Mutating a minibinder against the UPF0310 protein ENH56_10745

The starting design was a helical minibinder of 94 residues, aimed at the UPF0310 protein ENH56_10745 from Pseudomonadota. All structures and binding effects described here were computed, not observed.

Target sequence, possibly a single domain: MLEEPQFWIGVACRSHVKVGVAGGFCQLGHGKLAPVKRLKRGDGLIYYSPRETLDDRNTVQVFTAIGKVLDDAPYEVEQKPGFCPMRRDVLYLKSEDASIRDLLHKLNFTKGLGSSWGMVFRRSSIQIEREDFARIADCMSTSMTRWE

Starting design: MDEKEFKKKLKKIKKEAKSPEEALRRGRRLLAQAAYNLSELAKFLNDEQFSEIEKILNKIEKYFRKKGEEEILDIVENVEEFLSEVREEKKKNQ

Predicted complex (target, then binder):
């Protein structure tokens, strides 16, 4: 039975997203199983980065990566001694960063939240509608052809 | 990881993989480990070391281009872009 793809936003600082893009993987919720287990092969993933790095208070507030989940199940790696995060394989597409400020009033999951919009990104991952995913992809100069 | 060790691991993947899809998956994950290691080391690298790593990545790119492995080439290109961005950021902070 064919399942329709689901669409997700993951939250991570830009420096962590760039490592994942280079390596073709994602980690969510600081490497926890539950958020990546919910991803299915064929799903869309966009990263939102509130900051450049974990330790830097410099806000960037941009969508930083977009890709398609390639595998069927999470896998564990030992990233460093004592830290064994869960990952998914992701095909990341060529994209440009897009400011969330240009999208807040257009996205179904953020419009109407006013100054409280940031609270939705306190979660490590958020399921969103295809329409919202497509609007973000367009601003990132990326087409939806991988999900047609 | 140096070029010799990388080639050993790649050859082991080719021998052990039960399908082209498994080989690609394991190769992709090997590059993920390299990208993480590079992110940990980047702040300590000088210009010569960046250039040496860029040379190694170019050799890897040529190898996979000859083999027609387009998905692995996309990953290699992403690692090259990552390295270039780290090098650029380091120059701004000097």
């Amino acid at each position: 039975m064919l399942e329709e793809p689901q669409f997700w936003i993951g939250v991570a600082c830009r420096s962590h997203v760039k490592v994942g893009v280079a390596g073709g993987f994602c980690q969510l919720g600081h490497g926890k199983l539950a958020p990546v287990k919910r991803l299915k092969r064929g799903d869309g993933l966009i990263y939102y980065s509130p900051r450049e790095t974990l330790d830097d208070r410099n806000t960037v507030q941009v969508f930083t990566a977009i890709g398609k989940v390639l595998d069927d199940a999470p896998y564990e790696v030992e990233q460093k001694p004592g830290f064994c995060p869960m990952r998914r394989d992701v095909l990341y597409l060529k994209s440009e960063d897009a400011s969330i400020r240009d999208l807040l009033h257009k996205l179904n999951f953020t419009k109407g939240l006013g100054s409280s919009w940031g609270m939705v990104f306190r979660r490590s991952s958020i399921q969103i509608e295809r329409e919202d995913f497509a609007r973000i992809a367009d601003c990132m100069s990326t087409s939806m052809t991988r999900w047609e | 990881m140096d070029e010799k060790e990388f080639k050993k691991k790649l050859k082991k993947i080719k021998k052990e993989a039960k399908s082209p899809e498994e080989a690609l998956r394991r190769g992709r994950r090997l590059l993920a480990q390299a990208a993480y290691n590079l992110s940990e080391l980047a702040k300590f690298l000088n210009d010569e070391q960046f250039s040496e790593i860029e040379k190694i990545l170019n050799k890897i790119e040529k190898y996979f281009r000859k083999k027609g492995e387009e998905e692995i080439l996309d990953i290699v290109e992403n690692v090259e872009e990552f390295l270039s961005e780290v090098r650029e950021e380091k120059k701004k902070n000097q």

The binder rested on the target through its second and fourth helices. From helix 2, Arg28 and Arg29 reached the target's loop residues Leu70, Asp71, Tyr75 and Asp89, while Ala32, Ala35 and Tyr36 lay against its Ala22, Gly23, Phe25 and Gln79. From helix 4, Asn78, Val79 and Phe82 covered the target helix running from Lys18 to Ala22, and Glu81 and Glu85 paired with its Lys94 and Lys18. Each design below was compared with the incumbent, the best design up to that point.

1. The first design mutated arginine 28 to glutamine in helix 2. The arginine had leaned on the target's Leu70 and formed a salt bridge with its Asp89. After the mutation, predicted affinity was lower, and the starting design stayed. The variant could not be placed confidently on the target. Glutamine is shorter and uncharged, so it probably could not replace the link to Asp89.

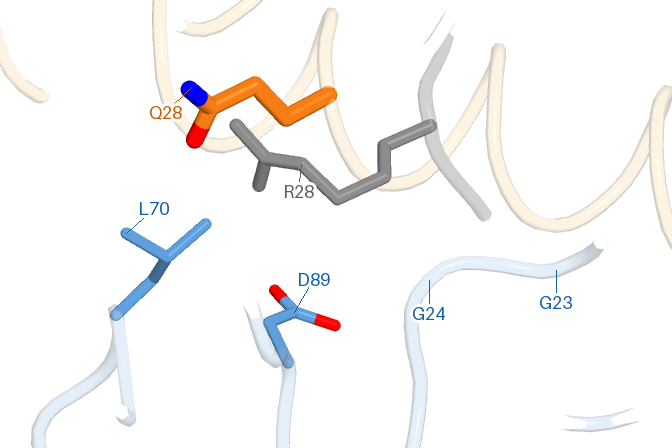
Arginine 28 to glutamine beside the target's Gly23, Gly24, Leu70 and Asp89, with the old side chain gray, the new one orange and target residues blue. Throughout, dashed lines are the polar contacts of just the one model drawn; the text follows the consensus of the predictions, so the two can differ.

2. Glutamate 71, a helix 4 residue with no consistent target contact, was mutated to asparagine. In the computational screen, this was predicted to strengthen binding, and the design became the incumbent. Asn71 only grazed the target's Leu70 and Leu91, but a neutral amide may suit those leucines better than a charge. Elsewhere, the binder's Tyr36 gained packing on Val19 and a hydrogen bond to Gln79, and its Asn78 bonded to the backbone of Val21. Its Ala32 and Ala35 lost contact with the target's Phe25 and Ala22, respectively.

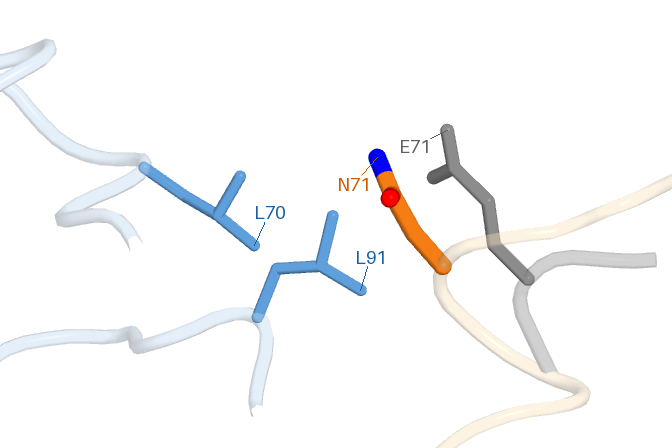
Glutamate 71 to asparagine, with the target's Leu70 and Leu91.

3. Aspartate 74 in helix 4, which lay against the target's Leu91, was mutated to serine. Compared with the incumbent, this design was predicted to enhance affinity greatly, and it took over. Ser74 brushed the target's Leu91 and Tyr92, and the binder's Asn71 now settled onto Leu70. Pressing a carboxylate against a leucine costs it hydration, and the small, neutral serine probably relieved that penalty.

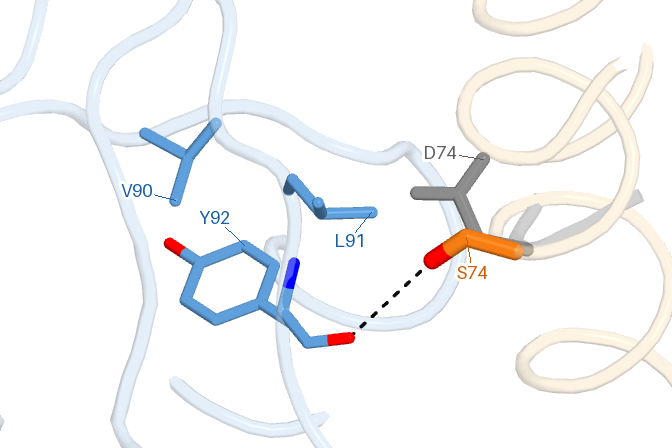
Aspartate 74 to serine, with the target's Val90, Leu91 and Tyr92.

4. Arginine 29 in helix 2 was mutated to methionine. It had formed salt bridges with the target's Asp71 and Asp89 and rested on its Tyr75. The complex was expected to form far less readily, so the mutation was dropped. No reliable binding position emerged. Methionine is long and flexible but lacks the positive charge that this acidic patch apparently needed.

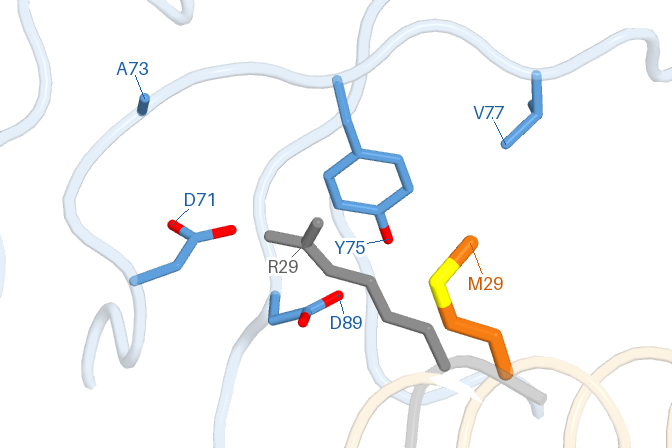
Arginine 29 to methionine, with the target's Asp71, Ala73, Tyr75, Val77 and Asp89.

5. The binder's glutamate 70, in helix 4 and paired with the target's Arg146, was mutated to leucine. Modelled binding was much weaker than the incumbent's, and the glutamate was kept. The leucine just skimmed the target's Leu91, and the binder's Phe82 lost its packing on Val19. A glancing hydrophobic contact seemed a poor trade for a salt bridge.

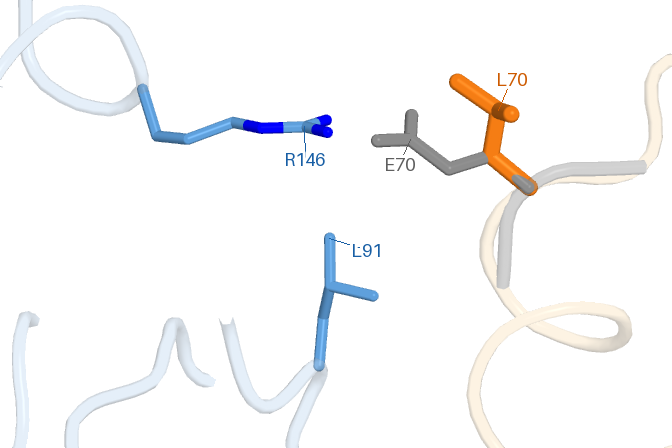
Glutamate 70 to leucine, with the target's Leu91 and Arg146.

6. Arginine 28 was mutated to histidine. In the incumbent, it hydrogen-bonded to the backbone of the target's Gly24 and Val90 and lay along its Leu70. Predicted affinity was far lower afterward, and the incumbent stood. His28 rested against the target's Asp89 instead, and the binder's Tyr36 lost its hydrogen bond to Gln79. Like glutamine, histidine probably lacked the reach and charged, hydrogen-donating tip that this site called for.

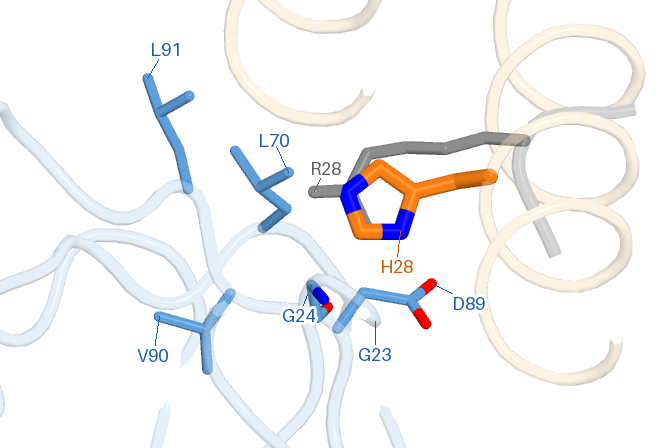
Arginine 28 to histidine, with the target's Gly23, Gly24, Leu70, Asp89, Val90 and Leu91.

7. This design combined alanine 32 to glycine in helix 2 with phenylalanine 82 to tyrosine in helix 4. The alanine had lightly touched the target's Gly23, and the phenylalanine had covered its Lys18, Val19 and Ala22. The pair was predicted to strengthen binding greatly, and both mutations were carried forward. Gly32 still grazed Gly23, while Tyr82 kept Lys18 and Val19 but left Ala22. The binder's Gln33 gained a hydrogen bond to the target's Arg87, its Ser39 met Val19, and its Ile75 met Gly24. Losing a methyl group may have allowed a closer fit, and tyrosine's hydroxyl may suit a partly exposed site, but neither mutation was tested alone.

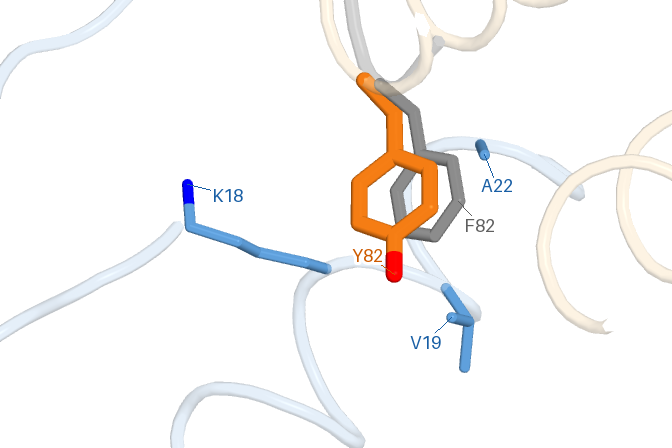
Phenylalanine 82 to tyrosine, with the target's Lys18, Val19 and Ala22.

8. The binder's leucine 24 was mutated to valine in helix 2, together with valine 79 to glycine in helix 4. The leucine had no regular target contact, whereas the valine sat on the target's Ala22. Relative to the incumbent, the pair was predicted to reduce affinity and was discarded. Neither new residue held a contact. Lost packing on Ala22 was a plausible cause, though this design could not separate the two mutations.

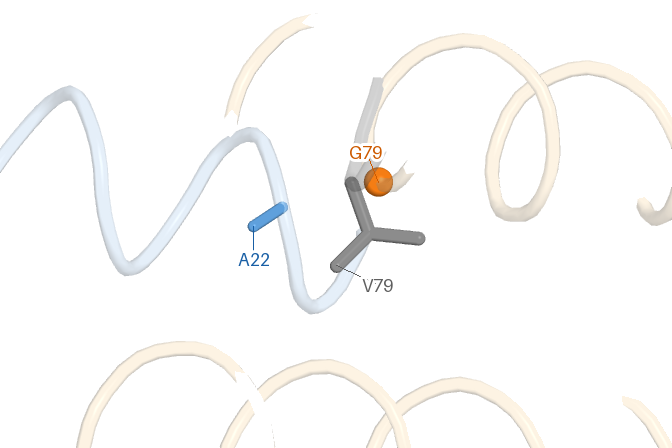
Valine 79 to glycine, with the target's Ala22.

9. The binder's isoleucine 75, which reached from helix 4 onto the target's Gly23 and Gly24, was mutated to alanine. The modelled complex formed far less readily, and the isoleucine stayed. Ala75 only brushed the target's Ala22. The binder's Tyr82 regained Ala22, but its Gln33 lost Arg87, and its Tyr36 lost both the packing on Phe25 and the hydrogen bond to Gln79. Glycines leave room that a bulky partner can fill, and emptying it probably unsettled the wider interface.

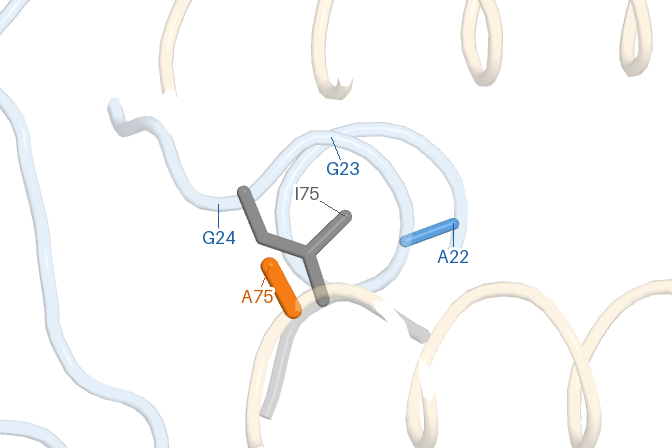
Isoleucine 75 to alanine, with the target's Ala22, Gly23 and Gly24.

10. Glutamate 40 in helix 2, in faint contact with the target's Val19, was mutated to glycine. Computed binding was on par with the incumbent's, so the mutation was not adopted. The contact disappeared, which suggested that it had contributed little.

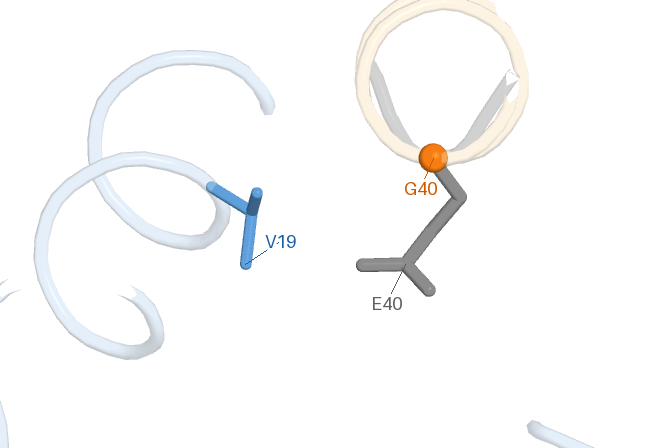
Glutamate 40 to glycine, with the target's Val19.

11. Arginine 26 to tryptophan in helix 2 was paired with isoleucine 53 to valine in helix 3. Neither original residue had a lasting target contact. After these mutations, predicted affinity was about the same, and the incumbent remained. Trp26 lay against the target's Tyr75, while Val53 made no contact. The added aromatic packing brought no net gain, at least in this pairing.

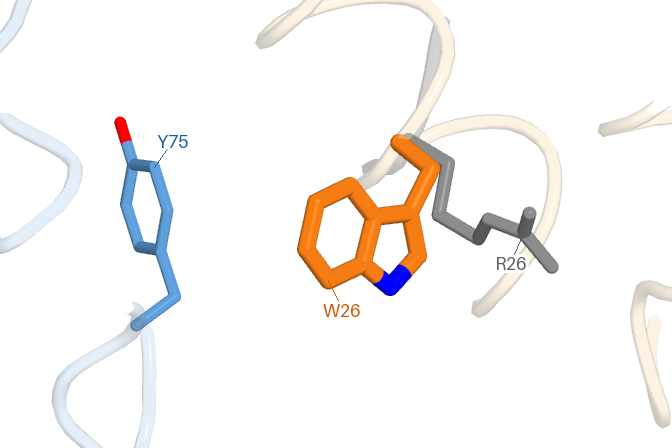
Arginine 26 to tryptophan, with the target's Tyr75.

12. The binder's leucine 24, which did not engage the target, was mutated to valine on its own. The screen predicted essentially unchanged binding, and the leucine was retained. The valine made no steady contact either. This pointed to valine 79 to glycine as the likely source of the loss in design 8.

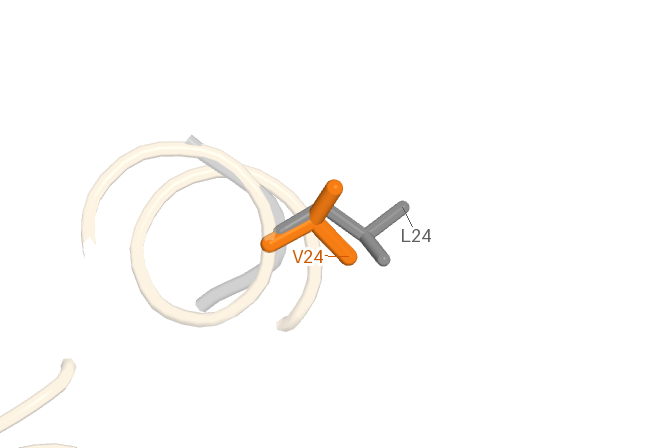
Leucine 24 to valine, with no target residue near enough to draw.

13. Lysine 66 in helix 3, with no persistent target contact, was mutated to glutamate. This was predicted to preserve affinity, and the incumbent was kept. Glu66 also stayed clear of the target, which probably explained why reversing the charge mattered so little.

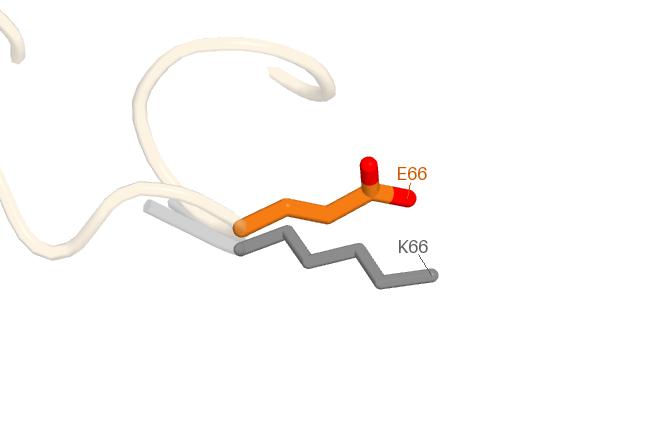
Lysine 66 to glutamate, with no target residue within drawing range.

14. Glutamate 77 to glutamine was combined with valine 79 to glycine, both in the binder's helix 4. Only the valine had a steady contact, on the target's Ala22. The complex was expected to form less readily, and neither mutation was kept. Gln77 stayed off the target, and Gly79 merely grazed Ala22. The glutamine was never tested alone, but the agreement with design 8 again implicated the glycine, which removes packing and tends to destabilize helices.

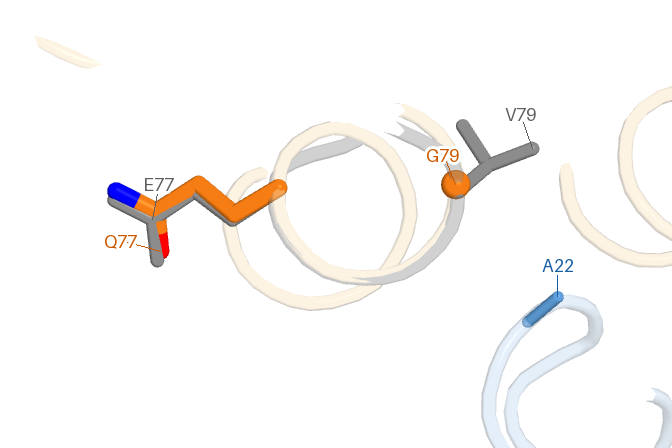
Valine 79 to glycine and glutamate 77 to glutamine, with the target's Ala22.

15. Arginine 28 to glutamine was tried in the current incumbent, where the arginine bonded to the backbone of the target's Gly24 and Val90 and rested on its Leu70. Predicted binding was far weaker, and the arginine stayed. Gln28 held no target contact, and a new hydrogen bond from the binder's Ser74 to the backbone of Tyr92 did not compensate. The gains made since design 1 had apparently not made the long, charged side chain dispensable.

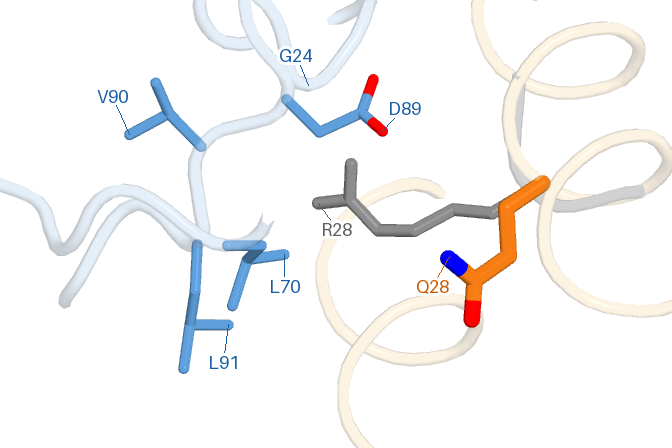
Arginine 28 to glutamine, with the target's Gly24, Leu70, Asp89, Val90 and Leu91.

The best design overall was design 7, which carried alanine 32 to glycine, glutamate 71 to asparagine, aspartate 74 to serine and phenylalanine 82 to tyrosine. It was predicted to bind far better than the start, with a confidently modelled interface.

Final design: MDEKEFKKKLKKIKKEAKSPEEALRRGRRLLGQAAYNLSELAKFLNDEQFSEIEKILNKIEKYFRKKGEENILSIVENVEEYLSEVREEKKKNQ

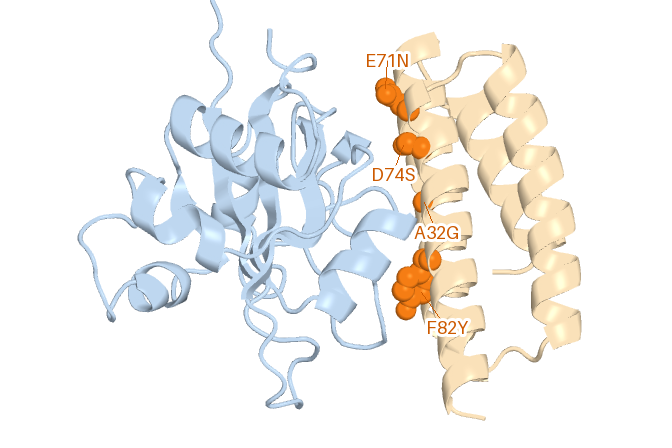
The whole final complex, with the target pale blue, the binder pale orange and the side chains that differ from the start as orange spheres.

On helix 2, the predictions favored two arginines: Arg28 to reach the backbone of the target's Gly24 and Val90, and Arg29 to pair with its Asp71 and Asp89. On helix 4, they favored an acid at position 70 facing the target's Arg146, and small, neutral, polar residues at 71 and 74 beside its Leu70 and Leu91. They also favored branched hydrophobic side chains at binder positions 75 and 79, covering the target's Ala22 to Gly24. Gly32 and Tyr82 were favored as a pair. The binder's Gln33, Tyr36, Ser39, Asn78 and Glu85 completed the modelled interface but were never varied.

The mutations tried at binder positions 24, 26, 40, 53 and 66 made little predicted difference. The predictions argued against replacing either key arginine, giving up the salt bridge to Arg146, placing acids beside the target's leucines, or shrinking the side chains over its Ala22, Gly23 and Gly24.